Nanobody substitutions against a Thorarchaeota HEAT repeat protein

The target is a HEAT repeat domain-containing protein from a Thorarchaeota archaeon, possibly a single domain of it. Nothing here is measured in a laboratory: both the structures and the effects of substitutions are computed.

Target sequence: MVDELLREIKSEDQQVVLNAIDRLGILPDSDATSALTACLKDPRYMVRLFAAVQLGERKDPSAIPSLIESLHDSSLFVRQTAAGALENIGGPKALAAVKKAEAEGLLLDELPDGIILGPV

Starting nanobody: QVQLVESGGGLVQAGGSLRLSCAASGRNIRNFAMGWFRQAQGKEREFVATIILRNVLSYYTNSVKGRFTISRDDATNTVYLQMNSLKPEDTAIYYCAAAEDPDEYSVSRPEGYDYWGQGTQVTVSS

Co-folded model of the target and the binder:
């Protein structure tokens, strides 16, 4: 089962990848966290966004370093999702990183008027 | 291929509340961005709120923040807009919209949405 999902997250079909991410999110195996962390580097922002959601819901602290990197994602949606995931996992390192990202203006609470902020 | 039907509009006194519903059929909206827009008489259709992913990311125009809440119910394939502390300037036709492959540049703009409902009238009396 994990091996099948590892293949599916490499698919060029976004829907296949998103479905696999959902299934990885509920697996008890720690290999699922590693697979989801790899999805945080996918070039498709929807894949990165779904992976961040599932990592936060799993509450596995091993994802914290990768989620902190996602606070600087080129996508505002991914940055905000990573912040929520870090808050769900908790701990002083995760919460401090979210506070820092807020102070740097990375976590806007409203959409720009059609403008996406570039890399910070 | 997606049909959207709004309901729950009506006449309400200032300070009151309404809940709008948007029922989707044809396809599951789980992975869609779902938005609410409104159009007052003589004005352009304007962004109100959007929800990107399973109630995780939601964004609001400034004039409704803190008063309006967008949410989604996967079991009924329905999106909601809870409108509290209504003001006369909230009077408009409210439209539900759906985007299958949302673009971060355009989820606050009508051009970013592929499917639209017929609209439901909200009138707030002073």
């Amino acid at each position: 089962m994990v091996d099948e999902l590892l293949r599916e997250i490499k698919s060029e079909d976004q829907q296949v990848v998103l479905n696999a991410i959902d299934r990885l999110g509920i697996l008890p195996d720690s290999d699922a966290t590693s697979a989801l962390t790899a999805c945080l580097k996918d070039p498709r922002y929807m894949v990165r966004l779904f992976a961040a959601v599932q990592l936060g819901e799993r509450k596995d602290p091993s994802a914290i370093p990768s989620l902190i990197e996602s606070l600087h994602d080129s996508s505002l949606f991914v940055r905000q999702t990573a912040a929520g995931a870090l808050e769900n996992i908790g701990g002083p390192k995760a919460l401090a990183a979210v506070k820092k990202a807020e102070a740097e203006g990375l976590l806007l609470d409203e959409l720009p008027d059609g403008i996406i902020l570039g890399p910070v | 291929q997606v049909q959207l039907v709004e309901s729950g509009g009506g006449l309400v006194q200032a300070g009151g509340s309404l809940r709008l519903s948007c029922a989707a059929s044809g396809r599951n909206i789980r992975n869609f961005a779902m938005g609410w827009f409104r159009q007052a008489q003589g004005k352009e259709r304007e962004f109100v709120a959007t929800i990107i992913l399973r109630n995780v990311l939601s964004y609001y125009t400034n004039s409704v923040k803190g008063r309006f809440t967008i949410s989604r119910d996967d079991a009924t394939n329905t999106v909601y807009l809870q409108m509290n502390s209504l003001k006369p300037e909230d009077t408009a036709i409210y439209y539900c919209a759906a985007a299958e492959d949302p673009d971060e540049y355009s989820v606050s703009r009508p051009e970013g949405y592929d499917y639209w409902g017929q609209g439901t009238q909200v009138t707030v009396s002073s």

Numbering runs sequentially along each chain, without an antibody scheme. The nanobody starts with CDR2 against the target's helices: Leu53 rests on target Leu49, Phe50 and Val53, while Ile52, Leu57 and Tyr59 gather around target Phe77. Binder Arg54 forms a salt bridge with target Asp22, and Asn31 in CDR1 hydrogen-bonds to target Gln15. CDR3 reaches target Tyr45, Ser75, Phe77 and Leu111. Each variant is made from, and compared with, the best design so far, and all substitutions are in the binder.

True or false: p.Leu53Met with p.Glu104Asp would favor binding.

Result: False; predicted binding falls sharply. Leu53 sits on the target's hydrophobic helix face, and Glu104 in CDR3 hydrogen-bonds to target Ser75 and the Phe77 backbone. The shorter aspartate may not reach these partners, but the variant has no reliable pose, and either change could be responsible.

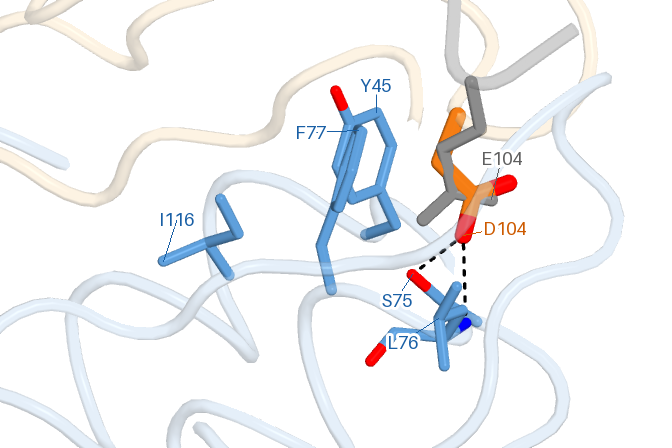
Position 104 with p.Glu104Asp near target Ser75, Leu76 and Phe77, with the old side chain gray, the new one orange and target residues blue. In every panel, a dashed line is a polar contact in that particular model; a bond that most other predictions lack is treated as absent in the text.

Should p.Tyr59Asn with p.Tyr105Ile be avoided?

Result: Yes, predicted binding drops. Tyr59 lies against target Phe77, Glu110 and Leu111 and hydrogen-bonds to Gln80, whereas Tyr105 in CDR3 only grazes target Gly114. Losing the well-packed ring at 59 seems the likelier cause, though the variant's placement is too uncertain to tell.

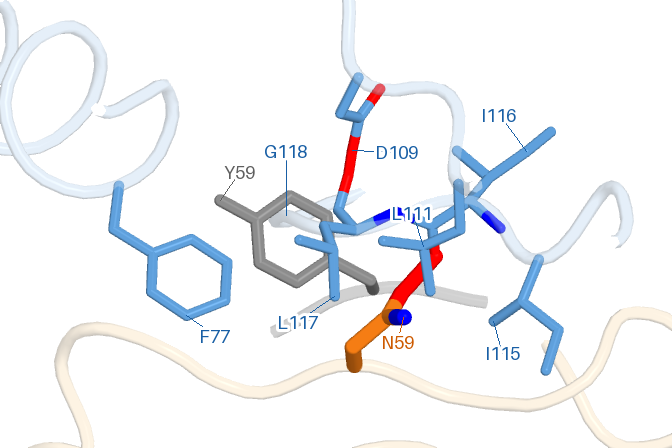
The p.Tyr59Asn site beside target Phe77, Leu111 and Ile115.

Assess whether p.Leu57Tyr with p.Ser108Pro damages binding.

Result: It does; modelled binding suffers badly. Leu57 fits against target Phe77 and Gln80, and Ser108 in CDR3 brushes target Leu111. Tyrosine might crowd the first site or proline might distort the loop, but no trustworthy pose emerges to settle it.

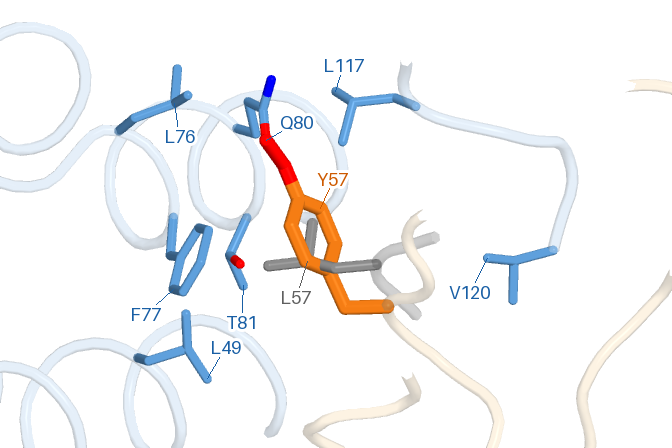
The p.Leu57Tyr site among target Phe77, Gln80 and Thr81.

What is the verdict on p.Ser58Ala?

Result: Neutral in the prediction. Neither serine nor alanine at this CDR2 position touches the target consistently, so removing the hydroxyl appears to cost little. Binder Arg30 gains contact with target Asp22, but the starting design remains the best so far.

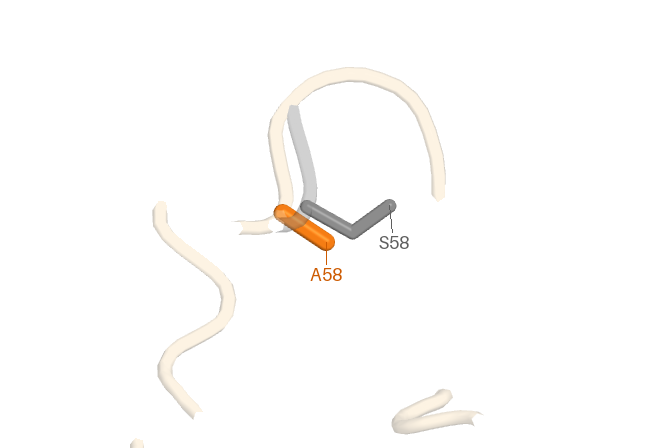
The p.Ser58Ala site, with no target residue close enough to draw.

True or false: p.Val107Ile would favor binding.

Result: False; predicted binding is about the same. Valine in CDR3 touches target Phe77 and Leu111, and isoleucine keeps only Phe77. The extra carbon apparently brings no benefit, and Val107 stays.

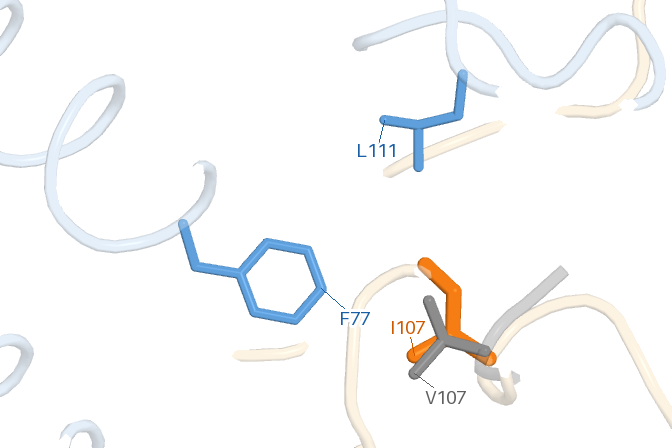
The p.Val107Ile site next to target Phe77 and Leu111.

Should p.Asn31Phe be avoided?

Result: No, it boosts predicted binding and is carried forward. Asparagine hydrogen-bonds to target Gln15 and touches Phe50. Phenylalanine gives up that bond but spreads across target Leu18, Asn19, Asp22 and Phe50, while binder Leu53 gains target Thr81. A broad ring probably covers this partly hydrophobic patch better than a small amide does.

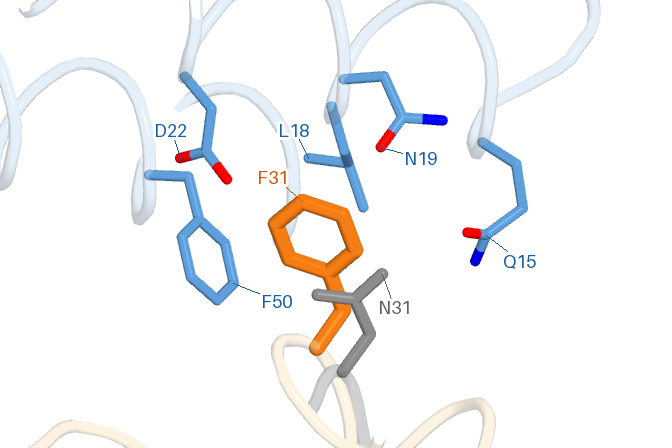
The p.Asn31Phe site among target Gln15, Leu18, Asn19, Asp22 and Phe50.

Assess whether p.Ser58Ala damages binding with Phe31 in place.

Result: It doesn't; computed binding is stable. Serine has no steady partner, whereas alanine makes a backbone hydrogen bond with target Gly118, and binder Tyr59 and Tyr60 engage the neighboring target residues. Phe31 loses target Asp22 and Leu53 loses target Thr81, perhaps offsetting those gains. The substitution is not kept.

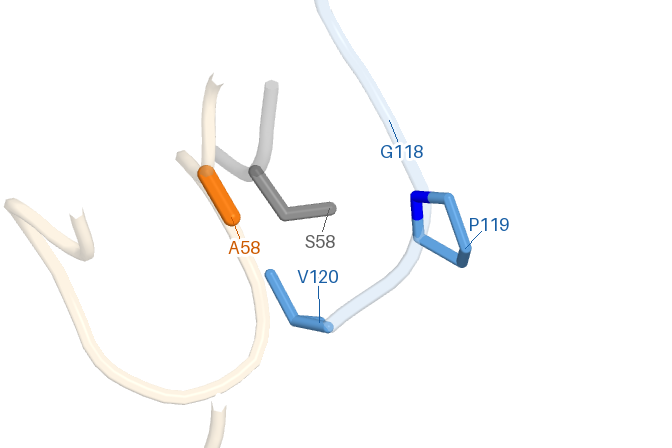
The p.Ser58Ala site alongside target Gly118, Pro119 and Val120.

What is the verdict on p.Leu53Pro with p.Arg54Gly?

Result: Beneficial in the prediction, and both are carried forward. Leucine covers target Leu49, Phe50, Val53 and Thr81, while proline sits on Met46 and Phe50. Arg54 has no stable contact by this stage, and glycine just skims target Phe50 and Val53. Binder Val56, Tyr59 and Ser108 gain packing, though Phe31 loses target Asp22. Rigid proline beside flexible glycine may reshape the CDR2 turn, but their contributions are not separated here.

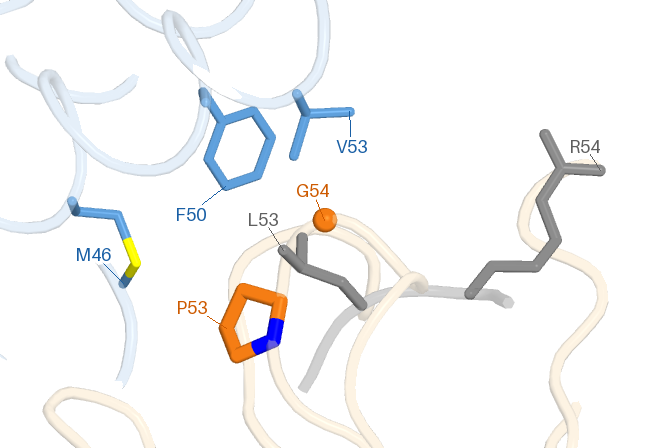
The p.Leu53Pro and p.Arg54Gly sites near target Met46, Phe50 and Val53, with the old binder laid onto the new pose.

True or false: p.Pro53Ile would favor binding.

Result: False; it is expected to weaken binding. Isoleucine trades proline's contact with target Met46 for Leu49 and Val53, keeping Phe50, and binder Val56 loses its hold on target Val53. This suggests that, next to Gly54, loop shape matters more than hydrophobic bulk.

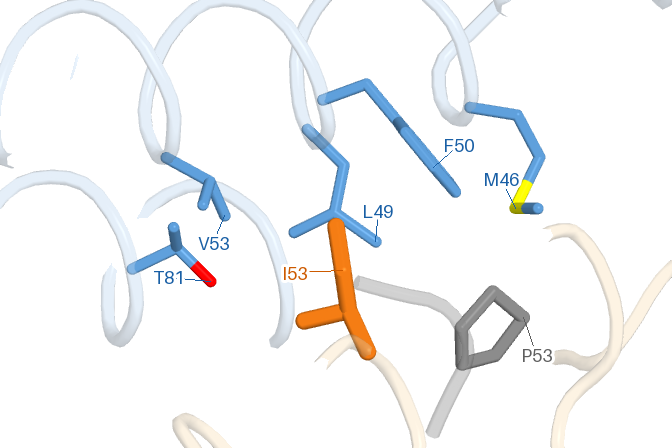
The p.Pro53Ile site facing target Met46, Leu49, Phe50 and Val53.

Should p.Ile52Met be avoided?

Result: Not necessarily; it is predicted to be neutral. Both hydrophobic side chains rest on target Phe77, so methionine seems an adequate stand-in, although binder Tyr59 loses target Ile116. Ile52 stays.

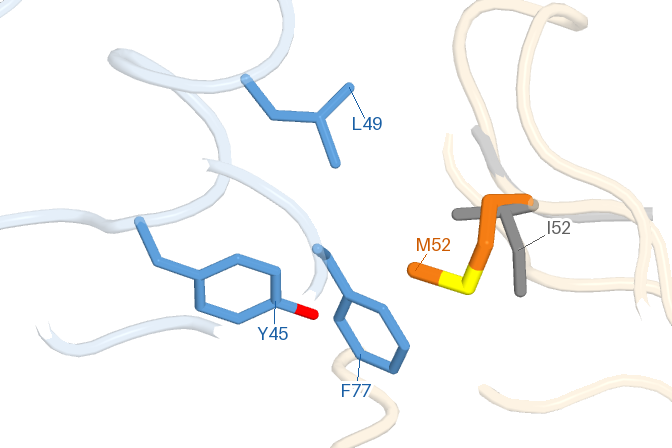
The p.Ile52Met site near target Tyr45, Leu49 and Phe77.

Assess whether p.Arg30Ser with p.Leu57Ile damages binding.

Result: It does; predicted binding suffers. Arg30 in CDR1 forms a salt bridge with target Asp22 and leans on Phe50, whereas serine hardly reaches Phe50. Isoleucine at 57 keeps target Phe77 and Gln80 and adds Thr81. The lost charge pair is the more plausible cause, though neither change is tested alone.

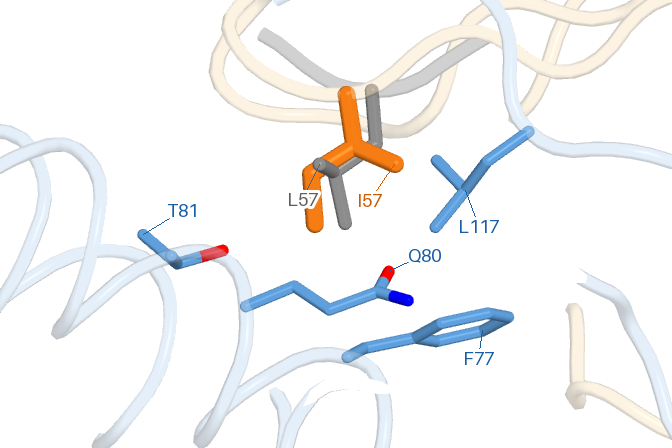
The p.Leu57Ile site among target Phe77, Gln80, Thr81 and Leu117.

What is the verdict on p.Ser58Ala with p.Asp101Glu?

Result: Beneficial as modelled, and both are carried forward. Ser58 by now has the backbone bond to target Gly118; alanine keeps it and adds packing on Val120. In CDR3, Asp101 only grazes target Tyr45, while the longer glutamate hydrogen-bonds to Gln14. Binder Leu57, Tyr59 and Tyr60 also gain contacts along the target's C-terminal stretch. Alanine alone is neutral in earlier backgrounds, so the gain may come from glutamate or from the combination.

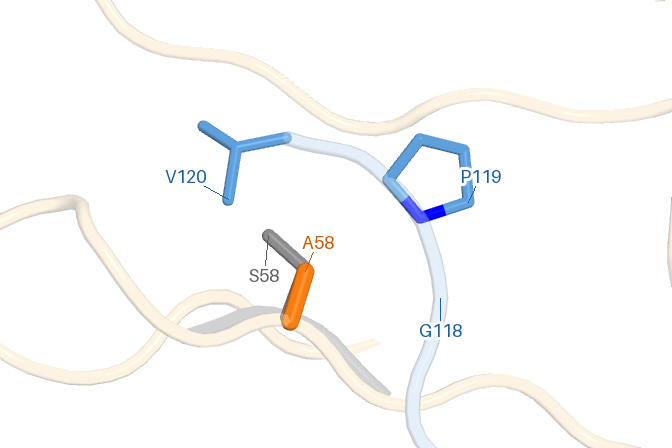
The p.Ser58Ala site against target Gly118, Pro119 and Val120.

True or false: p.Ile52Thr with p.Ala58Ser would favor binding.

Result: False; a large loss is predicted. Threonine still touches target Phe77 but is smaller and more polar. Serine keeps the Gly118 bond and swaps packing on target Val120 for a hydrogen bond to the Pro119 backbone. Binder Tyr60 loses its own bond there, Glu104 leaves target Leu111, and Arg109 loses its salt bridge with target Asp113. Since serine at 58 is tolerated earlier, suspicion leans toward threonine, without proof.

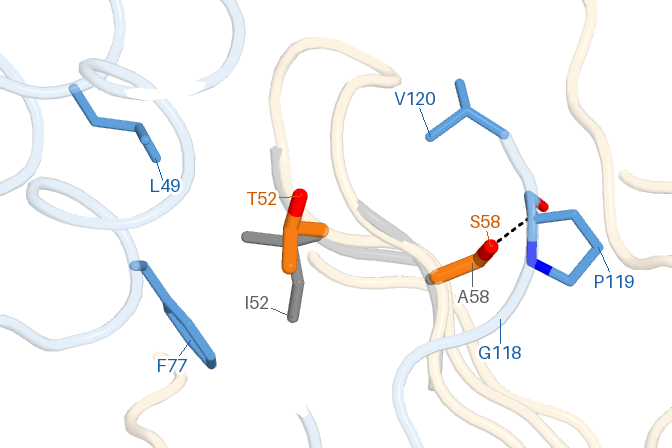
The p.Ile52Thr and p.Ala58Ser sites with target Phe77, Gly118, Pro119 and Val120.

Should p.Val107Leu with p.Ser108Gly be avoided?

Result: Not necessarily; the pair is neutral in the model and is not kept. Leucine meets target Phe77 as valine does. Glycine gives up serine's hydrogen bond to target Asp113 and most of its contact with Ile115, while binder Tyr59 gains a bond to target Gln80, which may compensate.

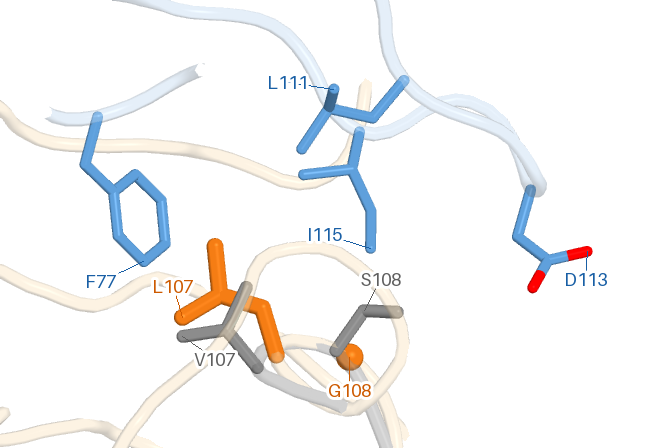
The p.Val107Leu and p.Ser108Gly sites near target Phe77, Leu111, Asp113 and Ile115.

Assess whether p.Ile52Leu with p.Ser108Gly damages binding.

Result: It doesn't; predicted binding holds steady, and the best design so far stands. Leucine preserves the contact with target Phe77, while glycine only brushes target Asp113 and Ile115. Binder Arg30 trades target Phe50 for a hydrogen bond to Asn19, Arg109 gains packing on target Asp113, and Val56 loses target Thr81. Serine's hydrogen bond again looks dispensable.

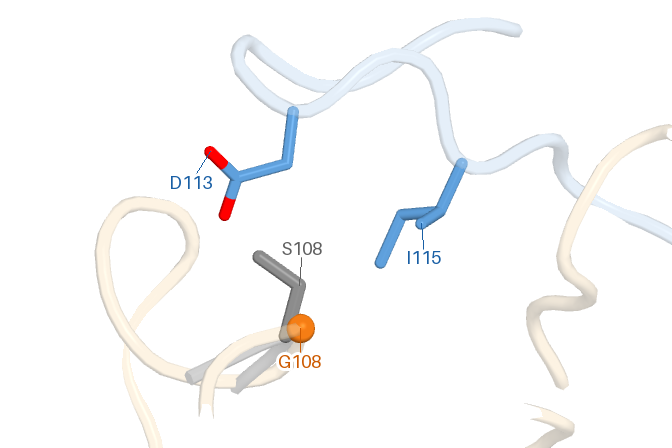
The p.Ser108Gly site beside target Asp113 and Ile115.

What is the verdict on p.Phe31Gln with p.Ala58Gly?

Result: Strongly detrimental in the prediction. Glutamine keeps target Gln15 and Leu18 and hydrogen-bonds to Asn19, but lacks the ring's contact with Phe50. Glycine retains the backbone bond to target Gly118 but loses Val120. Binder Val56, Tyr59 and Tyr60 also shed contacts, while Pro102 and Glu104 gain some. Both substitutions remove nonpolar surface, and either or both could explain the decline.

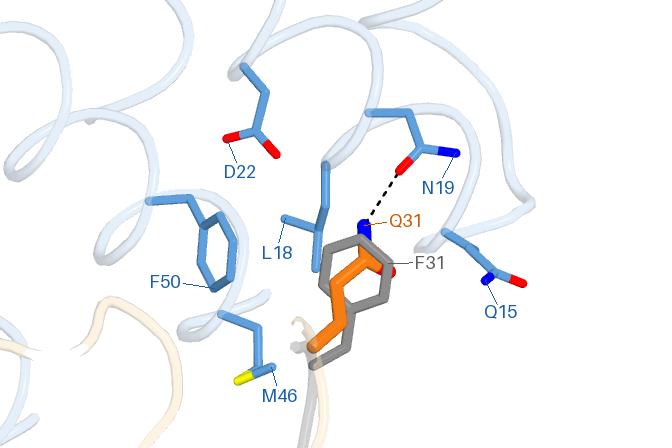
The p.Phe31Gln site among target Gln15, Leu18, Asn19 and Phe50.

The best design overall carries p.Asn31Phe, p.Leu53Pro, p.Arg54Gly, p.Ser58Ala and p.Asp101Glu. It has a confidently modelled interface and is predicted to bind far better than the start.

Final nanobody: QVQLVESGGGLVQAGGSLRLSCAASGRNIRFFAMGWFRQAQGKEREFVATIIPGNVLAYYTNSVKGRFTISRDDATNTVYLQMNSLKPEDTAIYYCAAAEEPDEYSVSRPEGYDYWGQGTQVTVSS

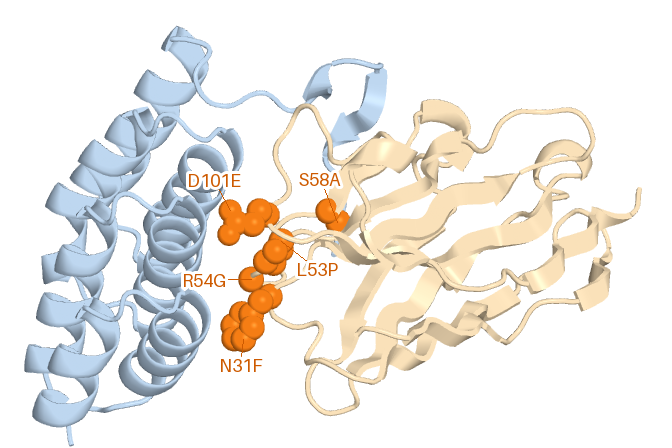
The whole final complex, with the target pale blue, the binder pale orange and side chains that differ from the start as orange spheres.

What does this target want from a binder? The predictions favor hydrophobic cover for target Phe50 and Phe77. Around Phe50, that means an aromatic ring at binder position 31, the only single substitution with a predicted gain, and proline at 53 followed by glycine. Arg30 alongside pairs with target Asp22. Around Phe77, they favor keeping Leu57 and Tyr59, with nonpolar side chains at 52 and 107, where similar replacements make little difference.

At the edges, the favored design lays binder residues 58 to 60 along target Ile116 to Val120 through backbone hydrogen bonds, with alanine at 58. Glu101 reaches target Gln14, Glu104 rests on target Leu76, Phe77 and Leu111, and Arg109 pairs with target Asp113.

The predictions argue against replacing Pro53 with isoleucine. Less certainly, because these changes come in pairs, they also disfavor polar residues at 31 and 52, tyrosine at 57, and removing Arg30 or the ring of Tyr59.